Designing a minibinder against a Cohaesibacter thiamine transport ATP-binding protein

The target was the thiamine transport system ATP-binding protein from Cohaesibacter.

Target sequence: MIRIDHLFIALDDWQMTVSLTVKAGSFCALIGPSGAGKSTILNAIAGFLPHGSGQIFIDGQDMAPLAPADRPVSMLFQDHNLFNHMTVAQNVALGINPTLKLNKQQWQKVHDALDQVELSGMAERLPRALSGGQRQRASLARAILRERPVLLLDEPFAALGPALRKDMLKLVSTLAEKNGQTIIMVTHHPEDARLAADQTALVQDGAIAQVGPSETFFANPTEALKAYMG

Starting binder: MDDEEDDLFIAEIVKLLKNPPSFPAAMELLSAYAYSIKKSYGGSGKAKRRLRSFYSRLKQKLEENSPSLSDEERRKILRSVERLFESVLR

Predicted complex (target, then binder):
Amino acid sequence: MIRIDHLFIALDDWQMTVSLTVKAGSFCALIGPSGAGKSTILNAIAGFLPHGSGQIFIDGQDMAPLAPADRPVSMLFQDHNLFNHMTVAQNVALGINPTLKLNKQQWQKVHDALDQVELSGMAERLPRALSGGQRQRASLARAILRERPVLLLDEPFAALGPALRKDMLKLVSTLAEKNGQTIIMVTHHPEDARLAADQTALVQDGAIAQVGPSETFFANPTEALKAYMG
Amino acid sequence: MDDEEDDLFIAEIVKLLKNPPSFPAAMELLSAYAYSIKKSYGGSGKAKRRLRSFYSRLKQKLEENSPSLSDEERRKILRSVERLFESVLR
Repeated sequence: MIRIDHLFIALDDWQMTVSLTVKAGSFCALIGPSGAGKSTILNAIAGFLPHGSGQIFIDGQDMAPLAPADRPVSMLFQDHNLFNHMTVAQNVALGINPTLKLNKQQWQKVHDALDQVELSGMAERLPRALSGGQRQRASLARAILRERPVLLLDEPFAALGPALRKDMLKLVSTLAEKNGQTIIMVTHHPEDARLAADQTALVQDGAIAQVGPSETFFANPTEALKAYMG
Repeated sequence: MDDEEDDLFIAEIVKLLKNPPSFPAAMELLSAYAYSIKKSYGGSGKAKRRLRSFYSRLKQKLEENSPSLSDEERRKILRSVERLFESVLR
């Protein structure tokens, strides 16, 4: 379970205060206008952005004393951001050990992760040999391989067309459920929330303006949600 | 060699750090790389020497001009990286 409790962040002349609870193993979508603080929430959870007051707990543990690398989170890259001089297997292996000093069992996990995202046989290829969809699958394999309880997705698959984005959202949901992972996803597409999320939260003007189960969230809009969706 | 390995990582991570959509994920990878170096060496002296060399070369690359970044954006990146290495080298 992720619990964000009156998290206060001040950036220059802008500030936010948010509280949010995400159940262990569930998928939470953050929607809202650009600049509302969605990515700021993810950066705070990951430890890349200091906060003034409030707490972030993951499975009862306070995140404040933990360096980013020690936090039980991983992030999925929006832009595939594979290292062009590394093979697909090496790129995925960054999820286990970024220095690529892996033992035999760890390399087997890399190949197993490639199988899970349907990239069997591509291990020794360079990223330029992959399609955009295949590069996204490699990035997903890297993120899953970190075996962290929490996945943070910052506008994942935004560059893909609707059908491919739907397929990738289903894939990440399936793999995260299999691994018992909790997801927080930032998206500009409410349909992504409808498709994949158990819970949706509207972030507006540095606060949570509406939150609830995705099934009823869009059926019972607040004035803020009505304005956001138009 | 350690320096060659680190320089290859620096070349790629700098591209990601200078790209706003990828910056948070780049910081995660950079943090994991730095802490993996720290944890890999049983003796703290060797790890610290490699980390200081790595940070110095990374900082130099980040200070180079980038047409896509303002001076303020570059300074924000440098401050974030500086805070990470202050923690790692503690």

All structures and binding effects described here were computed, not measured.

1. The first candidate put glutamine in place of binder Leu8, serine in place of Leu16, leucine in place of Ser22 and isoleucine in place of Met27. On the target, Leu8 had contacted His85, Leu16 Asn81 and Phe83, and Met27 Phe48, while Ser22 grazed Asn81. The calculation disfavored the set. No reliable binding mode emerged, possibly because two packing leucines became polar.

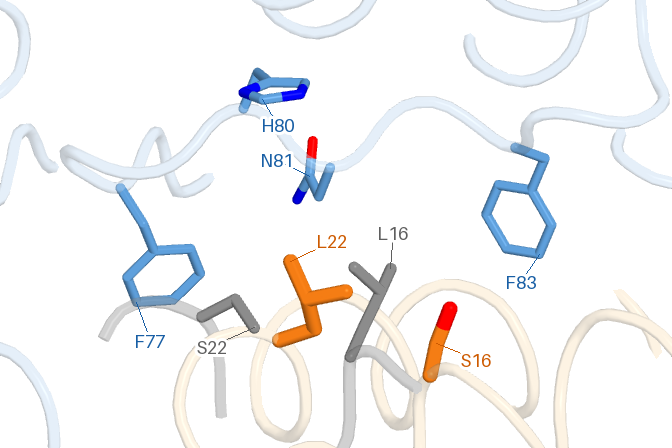
Leucine at 22 and serine at 16 near target Asn81 and Phe83, with old side chains gray, new ones orange and target residues blue. Each close-up shows one of several predicted models, with close polar atoms joined by dashes; the text follows the consensus of the predictions, so the two can differ.

2. Again from the start came glutamine in place of Glu12, tryptophan in place of Leu16 and tyrosine in place of Glu28. Glu12 had touched target Phe83 and hydrogen-bonded to His85; Glu28 had contacted Phe48, Ser74 and the Met75 backbone and paired with Arg146. A large predicted gain made this the best design so far. Gln12 bonded to target Asn84, Trp16 added Leu82, and Tyr28 lay against Phe48, Met75 and Phe77, keeping the backbone bond. Broader nonpolar contact probably outweighed the lost salt bridge.

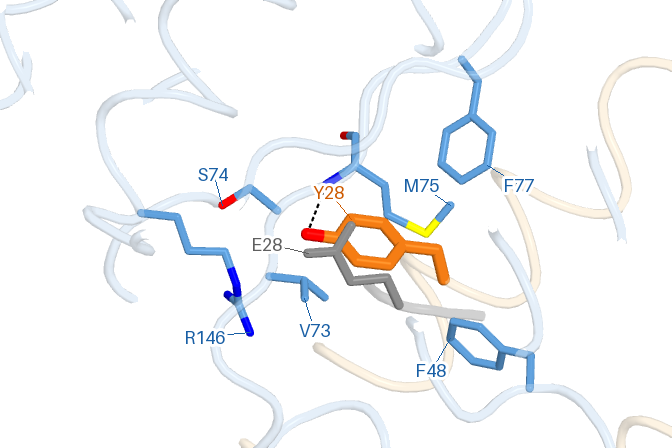
Tyrosine at 28 among target Phe48, Met75, Phe77 and Arg146.

3. Next came leucine in place of Phe9, phenylalanine in place of Gln12 and arginine in place of Ala25. The first two had rested on target Phe83, and Ala25 on Phe77 and Asn81. The predicted loss was large, with no trustworthy docking. Arginine may have been too long for alanine's niche.

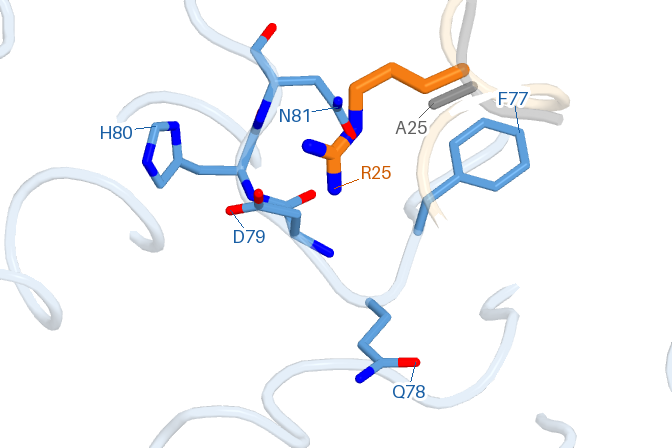
Arginine at 25 near target Phe77 and Asn81, overlaid on the earlier design's pose.

4. This candidate had glutamate in place of Leu8 and phenylalanine in place of Ala25, Tyr28 and Ile37, the last of which had skimmed target Thr99. It was strongly disfavored by the calculation. Phe25 reached target Arg142, but Phe28 gave up Met75 and Phe77. Lacking tyrosine's hydroxyl, it made no backbone hydrogen bond, a plausible contributor.

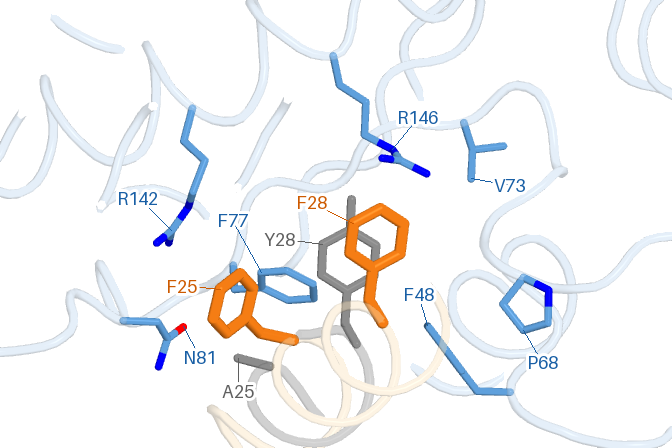
Phenylalanines at 28 and 25 near target Phe48, Phe77 and Arg142.

5. Arginine went in place of Gln12, which had bonded to target Asn84, and leucine in place of Lys39, which had paired with Asp70. The edits were predicted to be highly deleterious. The complex became uncertain, perhaps because both polar links were disturbed together.

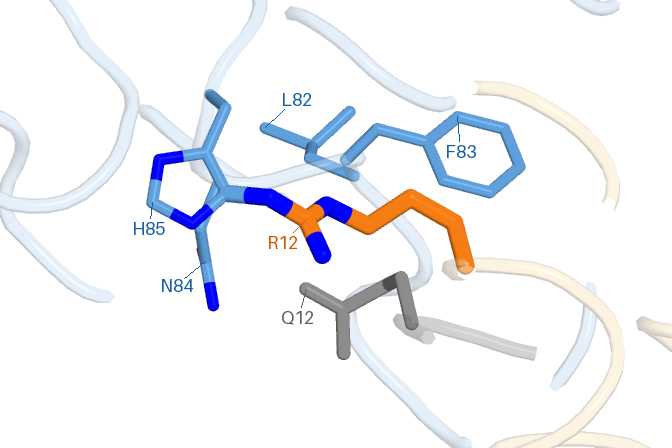
Arginine at 12 beside target Phe83, Asn84 and His85.

6. Glutamine in place of Met27 accompanied glycine in place of Ala32 and methionine in place of Tyr33. Met27 had brushed target Phe48, and the others had bordered Pro98. A large predicted loss followed, without a dependable pose. Glycine might have loosened the binder's second helix.

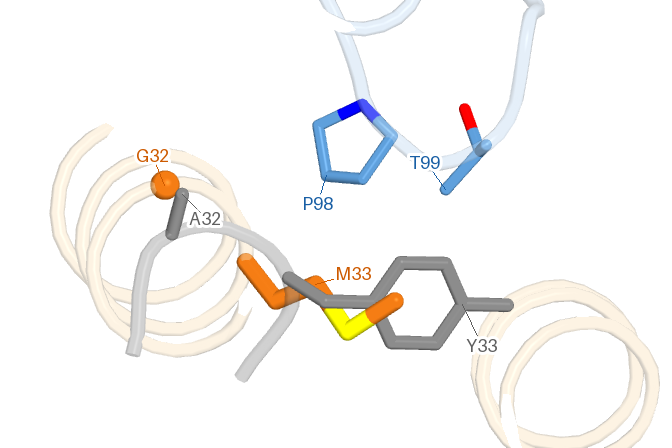
Methionine at 33 and glycine at 32 near target Pro98 and Thr99.

7. The edits were valine in place of Asp2, glutamate in place of Ile13, proline in place of Tyr28 and serine in place of Ile37. Asp2 had lacked a steady partner, while Ile13 had leaned on target Phe83. The calculation strongly disfavored them and left the placement unresolved. Proline removed the tyrosine ring and likely strained the helix.

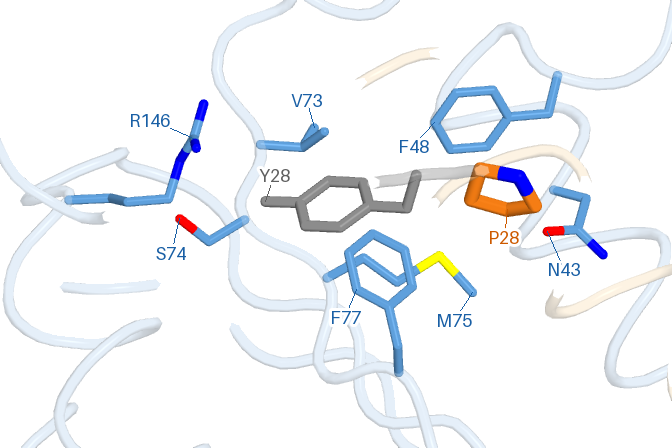
Proline at 28 facing target Phe48, Met75 and Phe77.

8. Alanine was tried in place of both Tyr28 and Ser31, which had shared target Phe48. This was predicted to be very deleterious. No credible arrangement remained, presumably because a methyl group could not fill tyrosine's space.

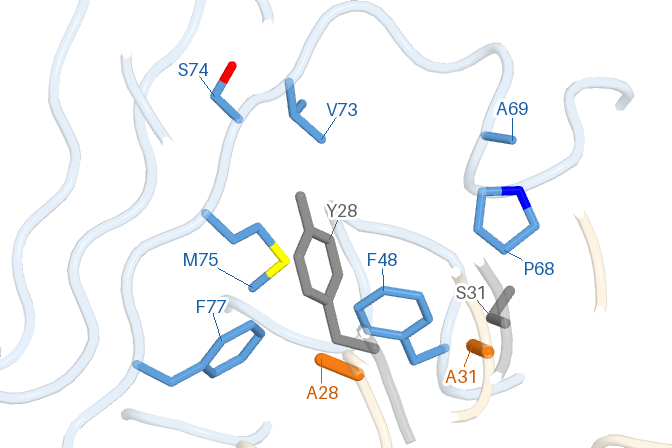
Alanines at 28 and 31 near target Phe48, Met75 and Phe77.

9. This candidate carried isoleucine in place of Leu8, arginine in place of Pro24, and valine in place of Ser22 and Ala32. Pro24 had sat against target Phe77, and Ser22 had grazed Asp79 and Asn81. The outcome was a large predicted loss. Arg24 bonded to target Ser39 and Asp154, while the His85 contact and Gln12's bond to Asn84 disappeared. The new polar links apparently could not compensate.

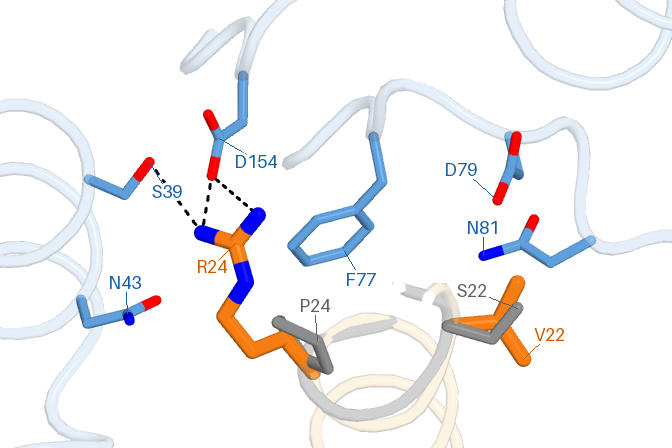
Arginine at 24 and valine at 22 near target Ser39, Asp79 and Asp154.

10. Arginine in place of Leu8, proline in place of Ala25 and isoleucine in place of Ser31 altered residues touching target His85, Phe77 and Phe48, respectively. The combination was heavily disfavored by the calculation. With no convincing pose, the cause stayed unclear.

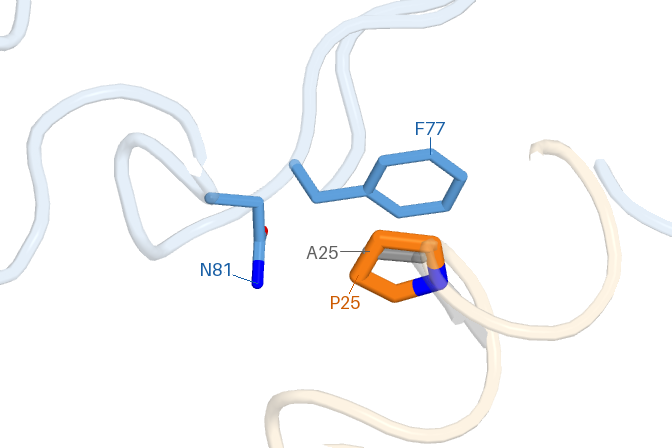
Proline at 25 beside target Phe77 and Asn81, overlaid on the earlier design's pose.

11. Tyrosine went in place of Phe9 and Lys39, and asparagine in place of Gln12. These positions had engaged target Phe83, Asp70 and Asn84. Despite two conservative edits, the predicted loss was large and the docking unreliable. Asparagine may have been too short to reproduce glutamine's contacts.

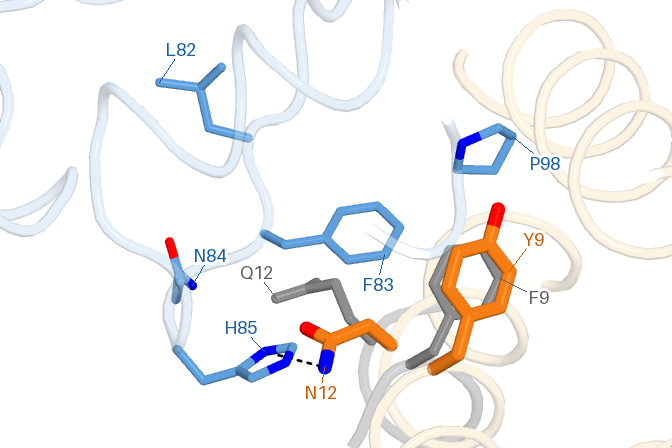
Asparagine at 12 and tyrosine at 9 near target Phe83 and Asn84.

12. Tyrosine in place of Pro24 came with alanine in place of Tyr33; the old residues had touched target Phe77 and Pro98, respectively. The pair was favored by the calculation and became the best design so far. Tyr24 spread across target Asn43, Phe48 and Leu49, while Ala33 only grazed Pro98. The added aromatic packing was the likelier source of the gain.

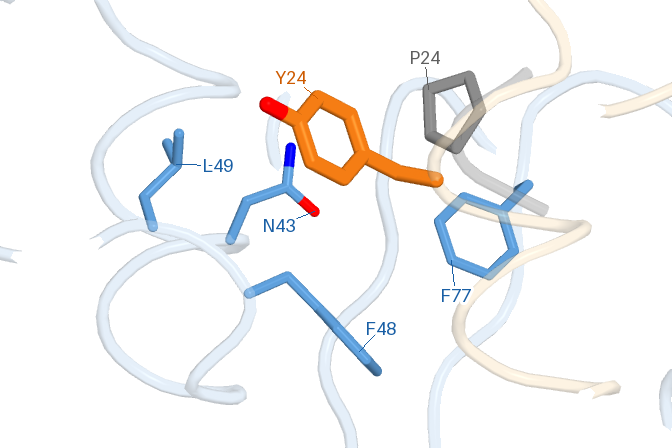
Tyrosine at 24 with target Asn43, Phe48 and Leu49.

13. Next were phenylalanine in place of Leu29, leucine in place of Ala32, aspartate in place of Ser36 and serine in place of Tyr41. Leu29 had contacted target Phe83 and Ser36 had bonded to Asn97; Ala32 had skimmed Pro98 and Arg146, and Tyr41 Lys101. The set was predicted to be about neutral and was not kept. Phe29 reached target Arg142 and Leu32 met Arg146, but lost hydrogen bonds to Asn97, Arg146 and Ala69 may have offset this.

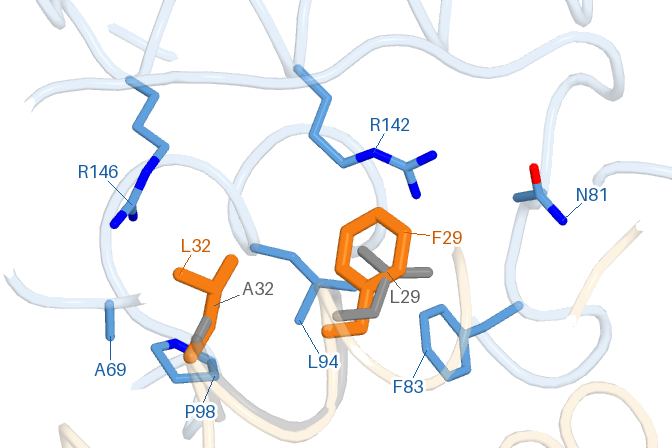
Phenylalanine at 29 and leucine at 32 near target Phe83, Arg142 and Arg146.

14. Glutamate went in place of Gln12 and Tyr28, and leucine in place of Ala25, at sites facing target Phe83, Phe48 and Phe77. A large predicted loss resulted, with no settled pose. Restoring both original glutamates probably undid much of the second candidate's advantage.

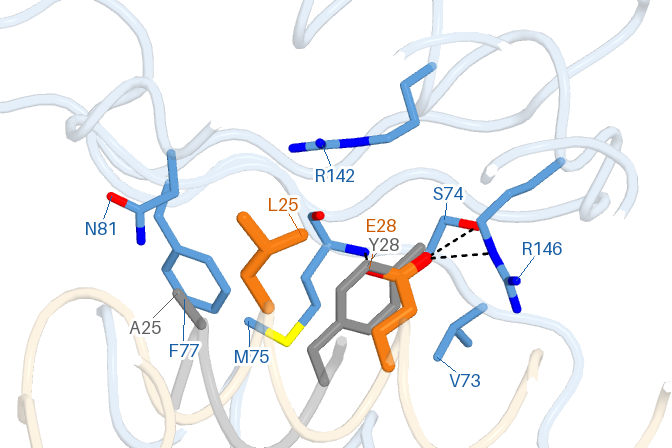
Glutamate at 28 and leucine at 25 near target Met75, Phe77 and Arg146.

15. This candidate had leucine in place of Phe9 and Ile37, proline in place of Tyr24 and isoleucine in place of Ala33. Phe9 had covered target Phe83 and Tyr24 the Phe48 patch; the others had made only glancing contacts. It was strongly disfavored by the calculation. Leu9, Ile33 and Leu37 gathered on target Pro98, seemingly a poor trade for the lost ring contacts with Phe83, Phe48 and Leu49.

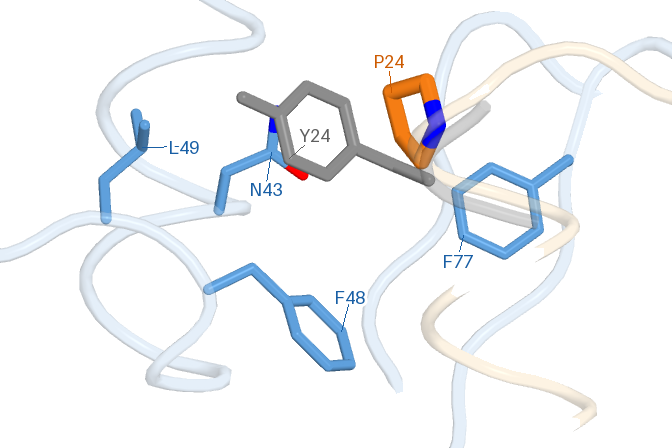
Proline at 24 near target Asn43, Phe48, Leu49 and Phe77.

16. Arginine in place of Pro21, which had no steady partner, joined phenylalanine in place of Leu29 and asparagine in place of Ala32, near target Phe83 and Arg146. The edits were predicted to be beneficial and were carried forward. Arg21 formed a salt bridge with target Asp79, Phe29 contacted Asn81, Phe83 and Arg142, and Asn32 hydrogen-bonded to Arg146. Since Phe29 also appeared in the neutral candidate, the polar additions may have made the difference.

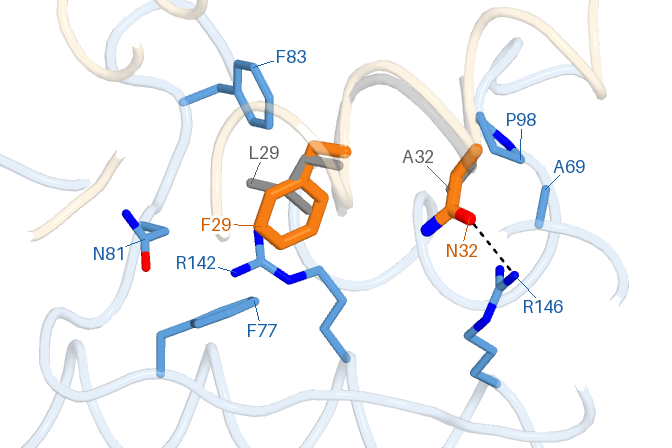
Phenylalanine at 29 and asparagine at 32 with target Phe83, Arg142 and Arg146.

17. The edits were asparagine in place of Ser22, leucine in place of Phe23 and Met27, and alanine in place of Ser36. Ser22 had brushed target Asn81, Phe23 had no lasting contact, Met27 had touched Phe48, and Ser36 Asn97 and Pro98. A predicted gain made this the best design so far. Leu27 kept target Phe48, Ala36 kept Pro98 without the Asn97 bond, and Gln12 added a bond to the Asn84 backbone. These small shifts did not clearly explain the gain, though alanine generally suits helices better than serine.

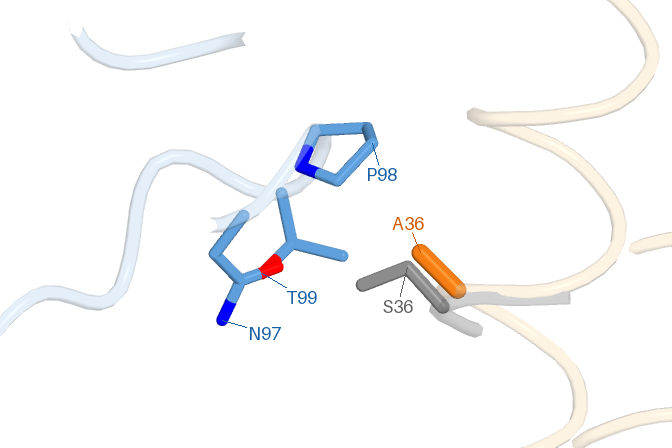
Alanine at 36 beside target Asn97, Pro98 and Thr99.

18. Histidine went in place of Phe9 and Arg21, leucine in place of Ala25 and tyrosine in place of Lys39. Their target partners had been Phe83, Asp79, Phe77 and Asp70, respectively. The calculation disfavored this candidate. His9 added target Met86, Leu25 added His80 and Tyr39 hydrogen-bonded to Asp70, but both aspartates lost their salt bridges, which probably mattered more.

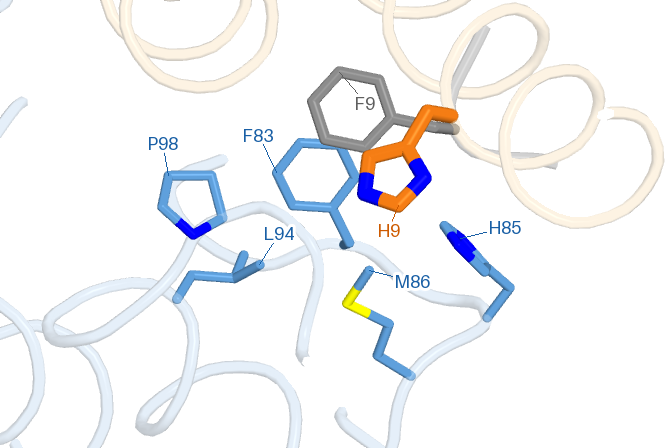
Histidine at 9 near target Phe83, His85 and Met86.

Candidate 17 was the overall best, combining the edits of candidates 2, 12, 16 and 17 for a large predicted gain over the start and a confidently modelled interface.

Final binder: MDDEEDDLFIAQIVKWLKNPRNLYAALYFLSNAAYAIKKSYGGSGKAKRRLRSFYSRLKQKLEENSPSLSDEERRKILRSVERLFESVLR

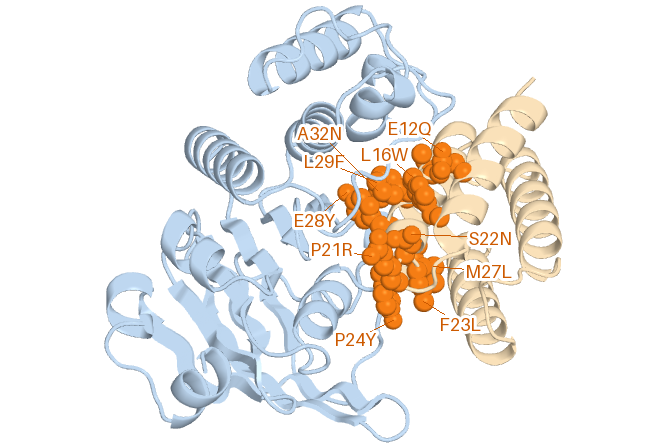
The final complex, with the target pale blue, the binder pale orange and side chains that differ from the start as orange spheres.

The predictions favored large nonpolar or aromatic side chains on two target patches. Binder Phe9, Ile13, Trp16 and Phe29 surrounded target Phe83, while Tyr24, Leu27 and Tyr28 covered Phe48, with Tyr28 also bonding to the Met75 backbone. Around these, the favored designs matched polar partners: binder Gln12 to target Asn84, Asn32 to Arg146, and the positive Arg21 and Lys39 to Asp79 and Asp70. Small alanines fitted at binder positions 25 and 36, against target Phe77 and Pro98.

Every candidate that replaced binder Tyr28, Ala25, Phe9, Gln12, Leu8 or Lys39 was disfavored, so the predictions argued against losing those rings, enlarging position 25 or removing the charge pairs. Because edits always came in groups, each single-residue preference remained an inference.